# Minibinder design against ribosome maturation factor RimP

The target was ribosome maturation factor RimP from Actinomycetota.

Target sequence: MSLSEKITELVQPAVESAGFFLEDVHVLSPGSHRIITCIVDGQTPLNLDQVTSVSRNISELLDTADFMGETAFTLEVTSPGVDRPLTLPRHWQKNVKRLVKVVNLDGSVVSGRILAVEESHVILIEDIKGKSKEHTVAFADVKRATVEIEFNRKGDL

Starting minibinder: QPPPPRVPVIRIILNRLEEYEDEDVLVFITQTFEFDRNGNLLSIEIEIRILFPDGSVRYRRFRR

The two are predicted to dock like this:
């Protein structure tokens, strides 16, 4: 197992017990200094108290893990950026009613608002000049999907 | 003698988006906090990006 996989296995229970998802773990070693980045998210907006609490738990687990070796490293705990791709059904579910751009494996592009998330696909509604067009996009066909930035959005307009 | 902590610095980065209907803008806020192993705050950095409908961006950065 890679170092990032060992870290993921060690810290995932603590992250989940705090009510968060562990989205990813990165290990970078610029020069002789390691930086361990844990990307955490939740179904609701994260607050500093919650993230600080789980970060302390993560640091304690890593501090005692023999596979980390003896050298010091920086633990970085971060929430996802707004541009992080949707790769799991729960990512799509969290963004229902948001506008997304989907690039498919065949190179086609579909844009639309997430209406529904199903087991193997999503339903998008594209609104072009007052006409609605429904798209069924299978997860297996998706190369990359990201939430689009929208301006002048007054709730469900 | 006990070994030194392996995690002497913890960095916490919070990203959020604020929507202001009456301002017709999107505000992206990134807060970065650094703590030492004893829980002392070492630094705070706040980055604010304001996106306008015309595609322009205003950027502010505060550091301590």
């Amino acid at each position: 197992m890679s170092l990032s996989e060992k870290i993921t296995e060690l810290v995932q229970p603590a992250v989940e017990s705090a009510g968060f998802f562990l989205e990813d773990v990165h290990v970078l070693s610029p020069g002789s200094h390691r930086i361990i980045t844990c990307i955490v998210d939740g179904q609701t907006p994260l607050n500093l108290d919650q993230v600080t609490s789980v970060s302390r738990n993560i640091s304690e687990l890593l501090d005692t893990a023999d596979f980390m070796g003896e050298t010091a490293f920086t633990l970085e705990v971060t929430s996802p950026g707004v541009d992080r791709p949707l790769t799991l059904p729960r990512h799509w579910q969290k963004n229902v009613k948001r506008l997304v751009k989907v690039v498919n494996l065949d190179g086609s592009v579909v844009s639309g608002r997430i209406l529904a998330v199903e087991e193997s696909h999503v339903i998008l509604i594209e609104d072009i000049k007052g006409k609605s067009k429904e798209h069924t996009v299978a997860f297996a066909d998706v190369k990359r999907a990201t939430v689009e930035i929208e301006f002048n959005r007054k709730g469900d307009l | 003698q006990p070994p030194p902590p392996r995690v002497p610095v913890i960095r916490i980065i919070l990203n959020r988006l604020e929507e202001y209907e009456d301002e017709d803008v999107l505000v992206f806020i990134t807060q970065t906090f650094e703590f030492d192993r004893n829980g002392n705050l070492l630094s705070i950095e706040i980055e604010i990006r304001i996106l306008f409908p015309d595609g322009s961006v205003r950027y502010r950065r505060f550091r301590r």

All structures and effects on binding described here were predicted computationally, not measured.

## Trial 1: I12H/L51F

I12H/L51F came out far behind the starting design in the prediction. In the binder's first strand, I12 had packed against target helix residues V51, T52 and S55, while L51, in its third strand, had met target F151. The variant could not be placed reliably, so its contacts offered no explanation, although a polar ring may fit poorly at position 12.

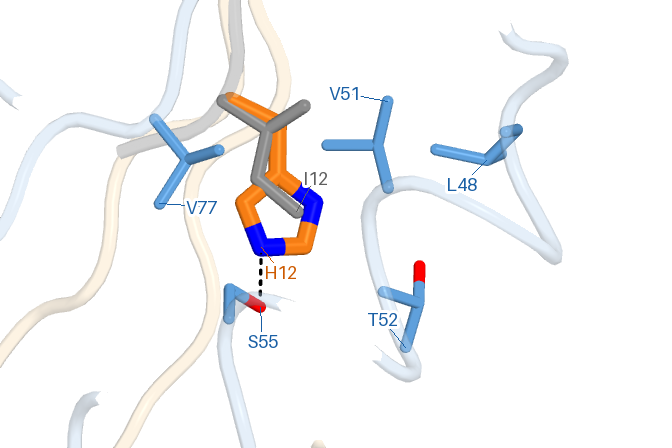
I12H near target L48, V51, T52, S55 and V77, with the old side chain gray, the new one orange and target residues blue. Throughout, dashed lines are the polar contacts of just the one model drawn; the text counts only contacts that most of the models share.

## Trial 2: V7L/L14I

V7L/L14I was predicted to be harmless but no help, and the starting design remained the current lead. Binder loop residue V7 had rested on target S59, F73 and L75, whereas leucine only grazed target H33. At binder position 14, isoleucine kept target L48 but lost V51. These losses of packing were apparently tolerable.

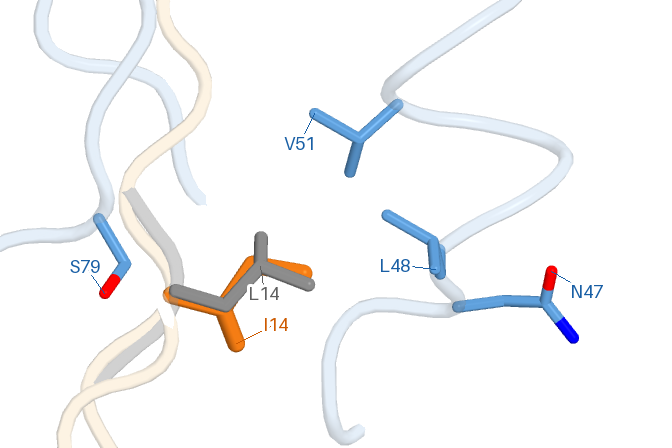
L14I beside target N47, L48, V51 and S79.

## Trial 3: I10K/I12F

I10K/I12F gave a far poorer predicted binder and was dropped. Both isoleucines had lain against the target helix, I10 at S55 and S59, and I12 at V51, T52 and S55. No dependable binding arrangement emerged. A charge at position 10, a bulky ring at 12, or both may have been responsible.

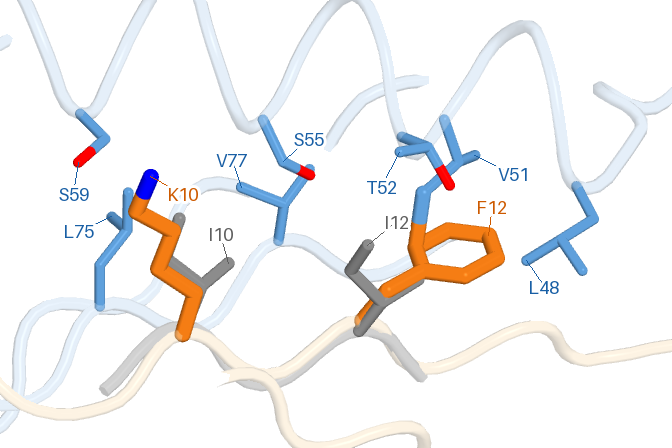
I10K and I12F near target V51, T52, S55 and S59.

## Trial 4: P8F/I13Y

P8F/I13Y was computed to be unfavorable and was not kept. Binder P8 had only brushed target A72 and F73, while F8 packed on target S55 and L75 in a shifted pose. Binder Y13 reached target P80 and G81 but lost the backbone pairing that I13 had made with target V77 and S79. Binder R11 also lost its pairing with target L75. Disturbing this strand-to-strand alignment probably cost more than the new contacts returned.

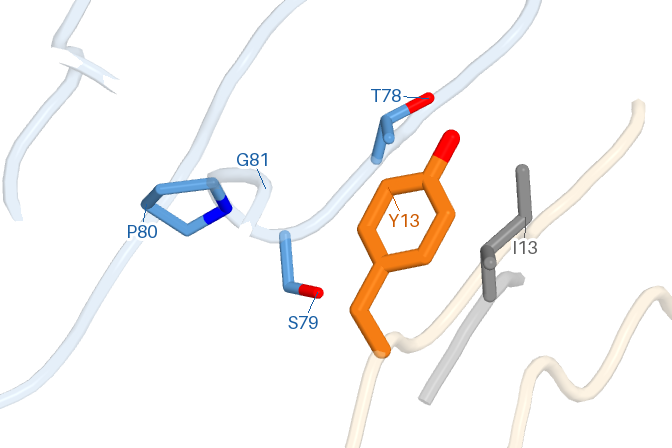
I13Y beside target T78, S79, P80 and G81, with the old binder laid onto the new pose.

## Trial 5: I10F/R11A

I10F/R11A was expected to reduce affinity, so the current lead stood. Binder F10 kept target S55 and traded S59 for R56 and L75. Alanine at binder position 11 preserved the backbone hydrogen bonds to target L75 and V77, but gave up the arginine's salt bridge with E76 and its packing on T74 and E76. That loss was a plausible cause, though it was not tested alone.

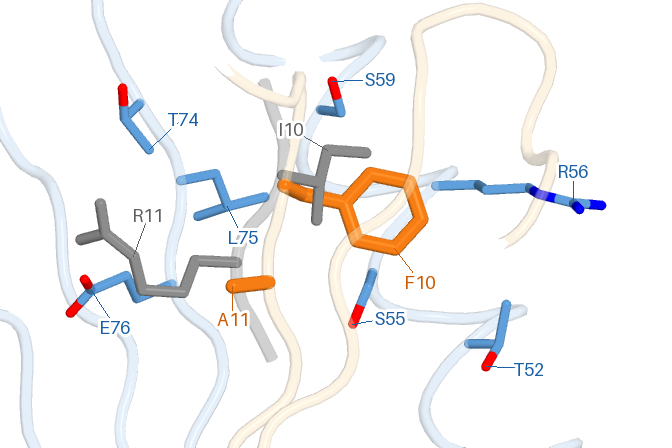
I10F and R11A near target S55, R56, S59, T74, L75 and E76.

## Trial 6: F28S/L51F

F28S/L51F came out about level in the prediction and was not adopted. In the binder's second strand, F28 had covered target V82 and I149, whereas serine made no lasting contact. Binder F51 kept target F151 and added I149, perhaps compensating. Its tolerance here pointed to I12H as the likelier problem in trial 1.

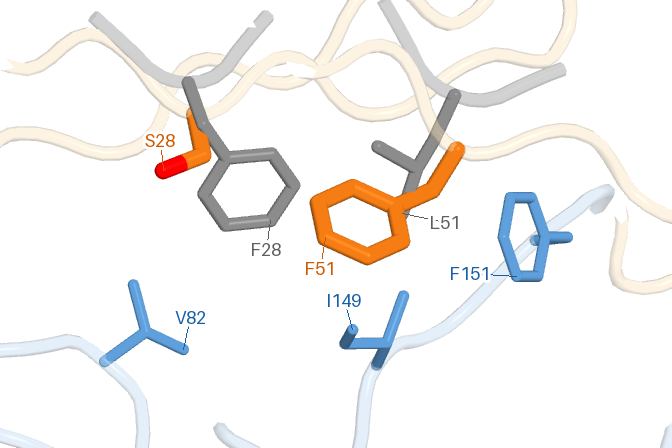
F28S and L51F near target V82, I149 and F151.

## Trial 7: I12V/I13V/F52W

I12V/I13V/F52W was computed to be neutral, leaving the current lead in place. Binder V12 held target V51 but no longer packed on T52 or S55. Binder V13 reproduced the isoleucine's contacts along target E76 to S79, as suits another β-branched, strand-favoring residue. At binder position 52, tryptophan stayed as marginal to target F151 as phenylalanine had been.

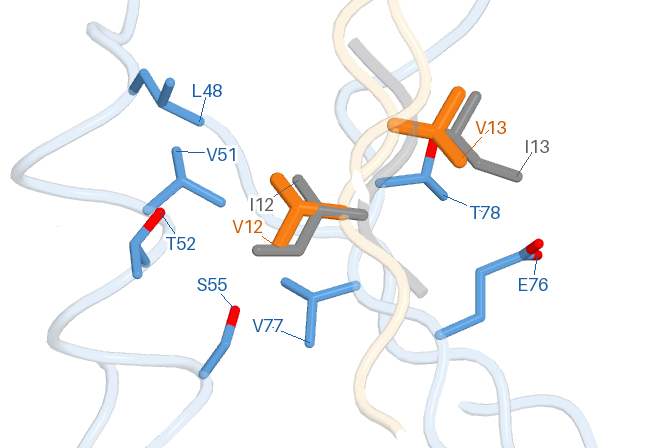
I12V and I13V near target V51, T52, S55, E76, V77 and T78.

## Trial 8: L26N/F28L

L26N/F28L was predicted to be helpful and became the current lead. Binder N26 retained the leucine's packing on target I149 and F151, and its amide added a hydrogen bond to the backbone of E150. Binder L28 kept target V82 but let go of I149. Satisfying an exposed target backbone group may have supplied the gain, though neither change was isolated.

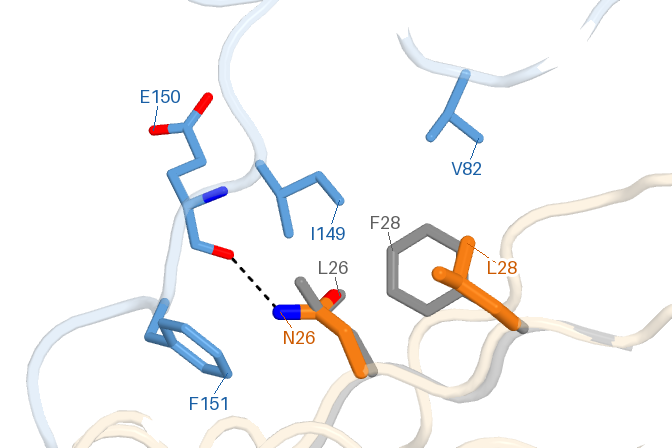
L26N and F28L near target V82, I149, E150 and F151.

## Trial 9: I13T/D24Y/P53L

With I13T/D24Y/P53L, expected affinity was essentially unchanged, and the variant was set aside. Binder T13 maintained the backbone pairing with target V77 and S79 but lost the packing on E76. Binder D24 had hardly reached target F151, whereas Y24 packed on F151, N152 and L157. Binder L53 added target L157 to the proline's F151 contact. The extra packing near the target's C-terminus brought no net benefit.

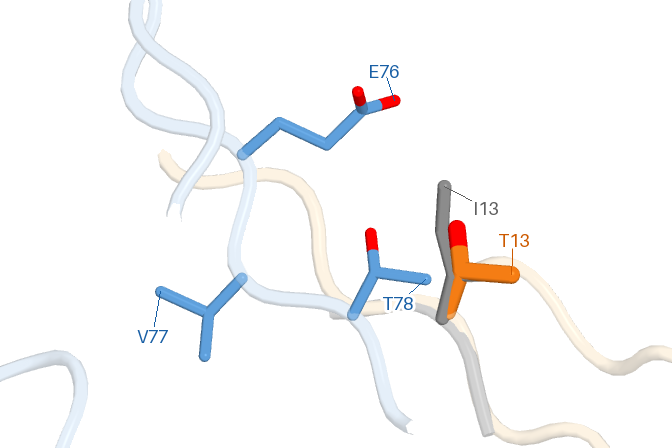
I13T beside target E76, V77 and T78.

## Trial 10: N15H/T32I/F52Y

N15H/T32I/F52Y was neither a better nor a poorer predicted binder, and the current lead stayed. Binder H15 kept its backbone bond to target S79, exchanged the asparagine's side-chain bonds to S79 for one to T78, and packed on P80 and G81. One polar anchor seemingly replaced another. Binder position 32 remained off the interface, and 52 at its fringe.

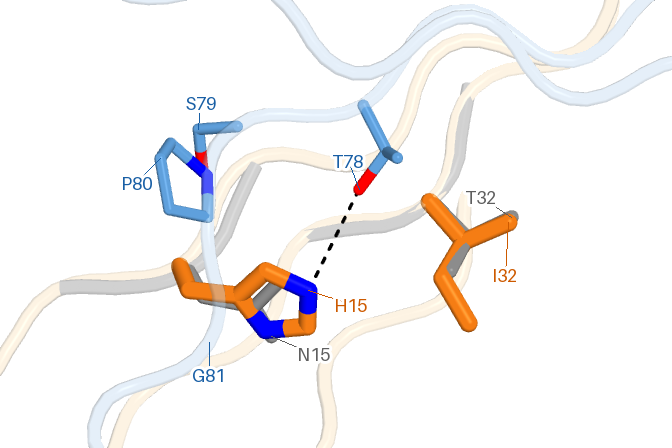
N15H and T32I, with target T78, S79, P80 and G81.

## Trial 11: L17H/D24N

L17H/D24N came out ahead in the prediction and took over as the current lead. Like the leucine, binder H17 only skimmed target R98 and I149, and now V82 too. Where D24 had made little contact, binder N24 packed on target F151 and N152 and hydrogen-bonded to the N152 backbone. Unlike a carboxylate, an amide can donate a hydrogen bond, which made D24N the likelier, though unproven, contributor.

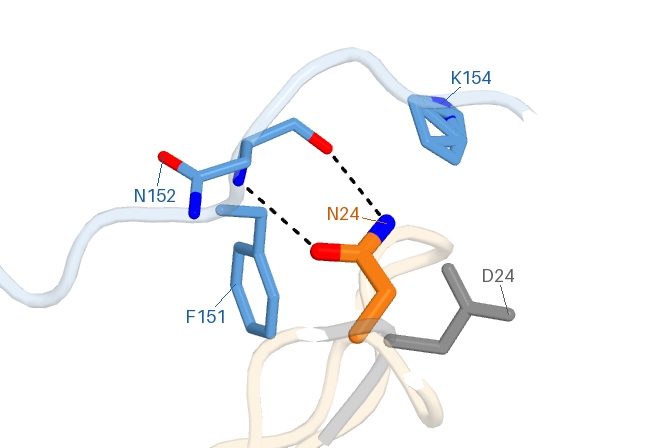
D24N beside target F151, N152 and K154.

## Trial 12: I12F/L14R

I12F/L14R was predicted to be very harmful and was discarded. In the current lead, binder I12 packed on target L48, V51 and T52, while F12 met V51 and V77. Binder R14 lost the leucine's hold on target L48 and V51, and binder V9 lost its backbone pairing with target L75. A ring and a charge probably suited this tight, nonpolar patch poorly.

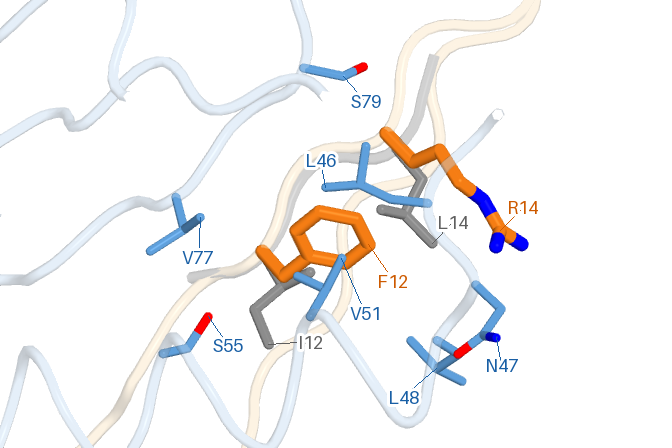
I12F and L14R near target L46, L48, V51, V77 and S79.

## Trial 13: E19N/F33L

E19N/F33L was computed to make little difference and was not retained. Binder N19 gave up the glutamate's salt bridge with target R98 and only brushed E150, while binder L33 packed on target L48 as phenylalanine had. Binder E21 gained a backbone hydrogen bond to target N152, so the salt bridge was either dispensable or compensated for.

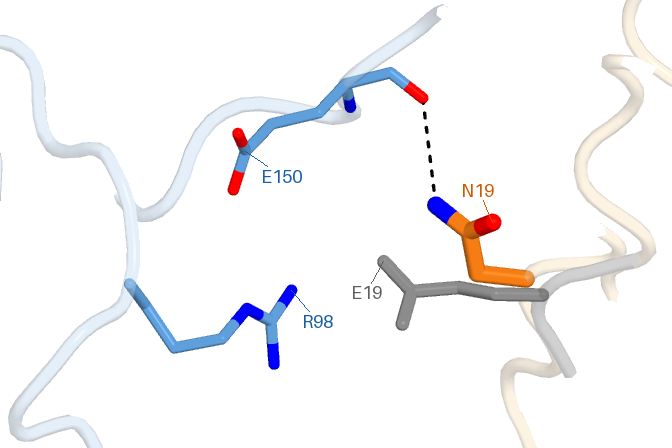
E19N near target R98 and E150.

## Trial 14: I12V/F52Y

I12V/F52Y finished about even with the current lead in the prediction and did not replace it. Binder V12 kept only target V51, but binder F35 picked up target T52, possibly offsetting the smaller side chain. Binder Y52 again scarcely reached target F151.

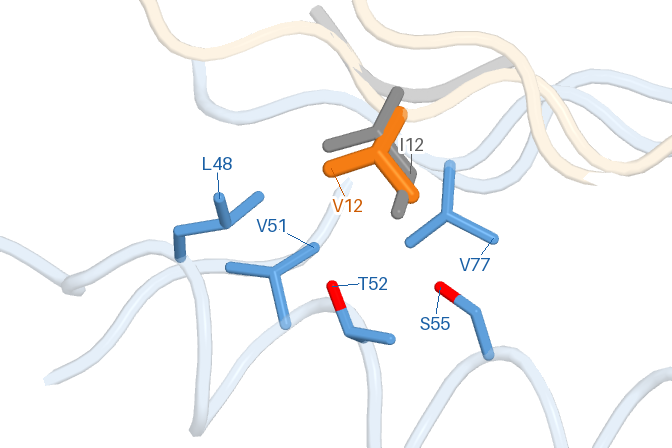
I12V near target L48, V51, T52, S55 and V77.

## Trial 15: I12S/P53L

I12S/P53L was predicted to be harmless, without displacing the current lead. Binder S12 lost target L48, kept V51 and T52, and hydrogen-bonded to S55. Binder L53 packed on target F151 as proline had. Since a small polar residue was tolerated at position 12, bulk seemed a better explanation than polarity for the setbacks with histidine and phenylalanine.

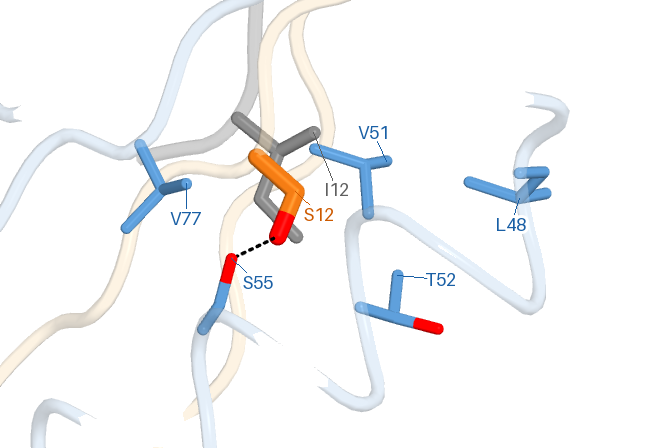
I12S near target L48, V51, T52, S55 and V77.

## Trial 16: P8E/V9L/F52Y

P8E/V9L/F52Y was expected to enhance affinity and became the current lead. Binder E8 kept the packing on target A72 and added backbone pairing with F73, possibly helped by the backbone NH that proline lacks. Binder L9 remained paired with target L75 and added packing on T74, while binder R6 gained a hydrogen bond to the backbone of target L62. Binder Y52 stayed peripheral and had appeared in neutral variants, so the gain probably arose at positions 8 and 9.

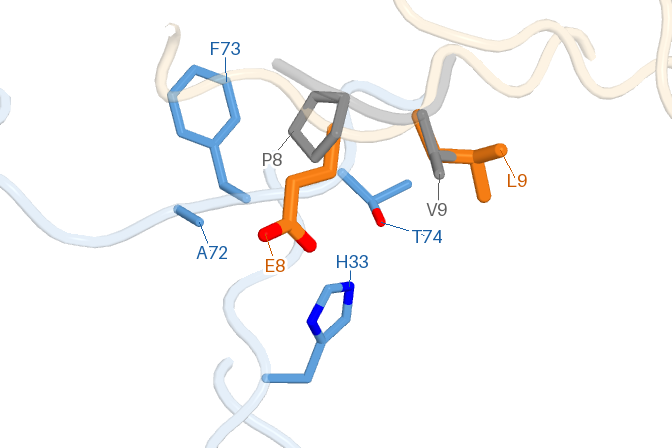
P8E and V9L near target H33, A72, F73 and T74.

## Final design

The best design combined L26N/F28L, L17H/D24N and P8E/V9L/F52Y. It was a far better predicted binder than the start, with a confidently modelled interface.

Final sequence: QPPPPRVELIRIILNRHEEYEDENVNVLITQTFEFDRNGNLLSIEIEIRILYPDGSVRYRRFRR

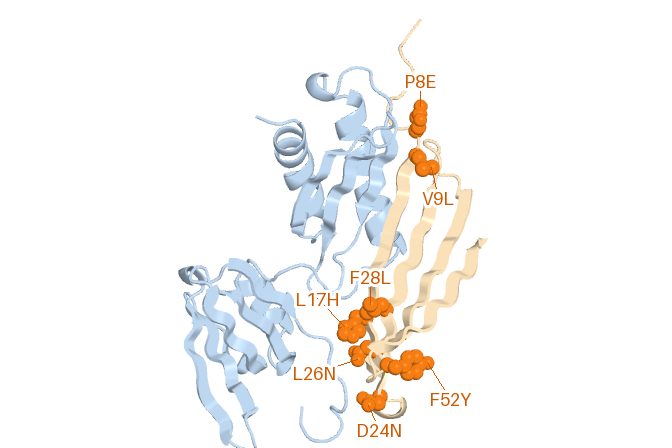
The final complex, with the target pale blue, the binder pale orange and side chains that differ from the start as orange spheres.

## What RimP wants from a binder

The predictions favored a binder strand, roughly positions 8 to 15, paired with the backbone of target F73 to S79, with binder R6 anchoring one end near target D63. Glutamate and leucine at binder positions 8 and 9 accompanied fuller pairing. Arginine at 11 complemented target E76, a β-branched residue suited 13, and asparagine or histidine suited 15. Facing target L48 and V51, the predictions favored a small or medium side chain at 12 and an aliphatic one at 14.

At target I149 to N152, they favored asparagines at binder positions 24 and 26 that could bond to the backbone. Binder positions 19, 28, 33 and 51 to 53 were more forgiving.

The clearest thing to avoid was a ring at binder position 12. Positive charge at 10 or 14, aromatics at 8, 10 or 13, and loss of R11 also accompanied poorer predictions, though each was tried only alongside another change.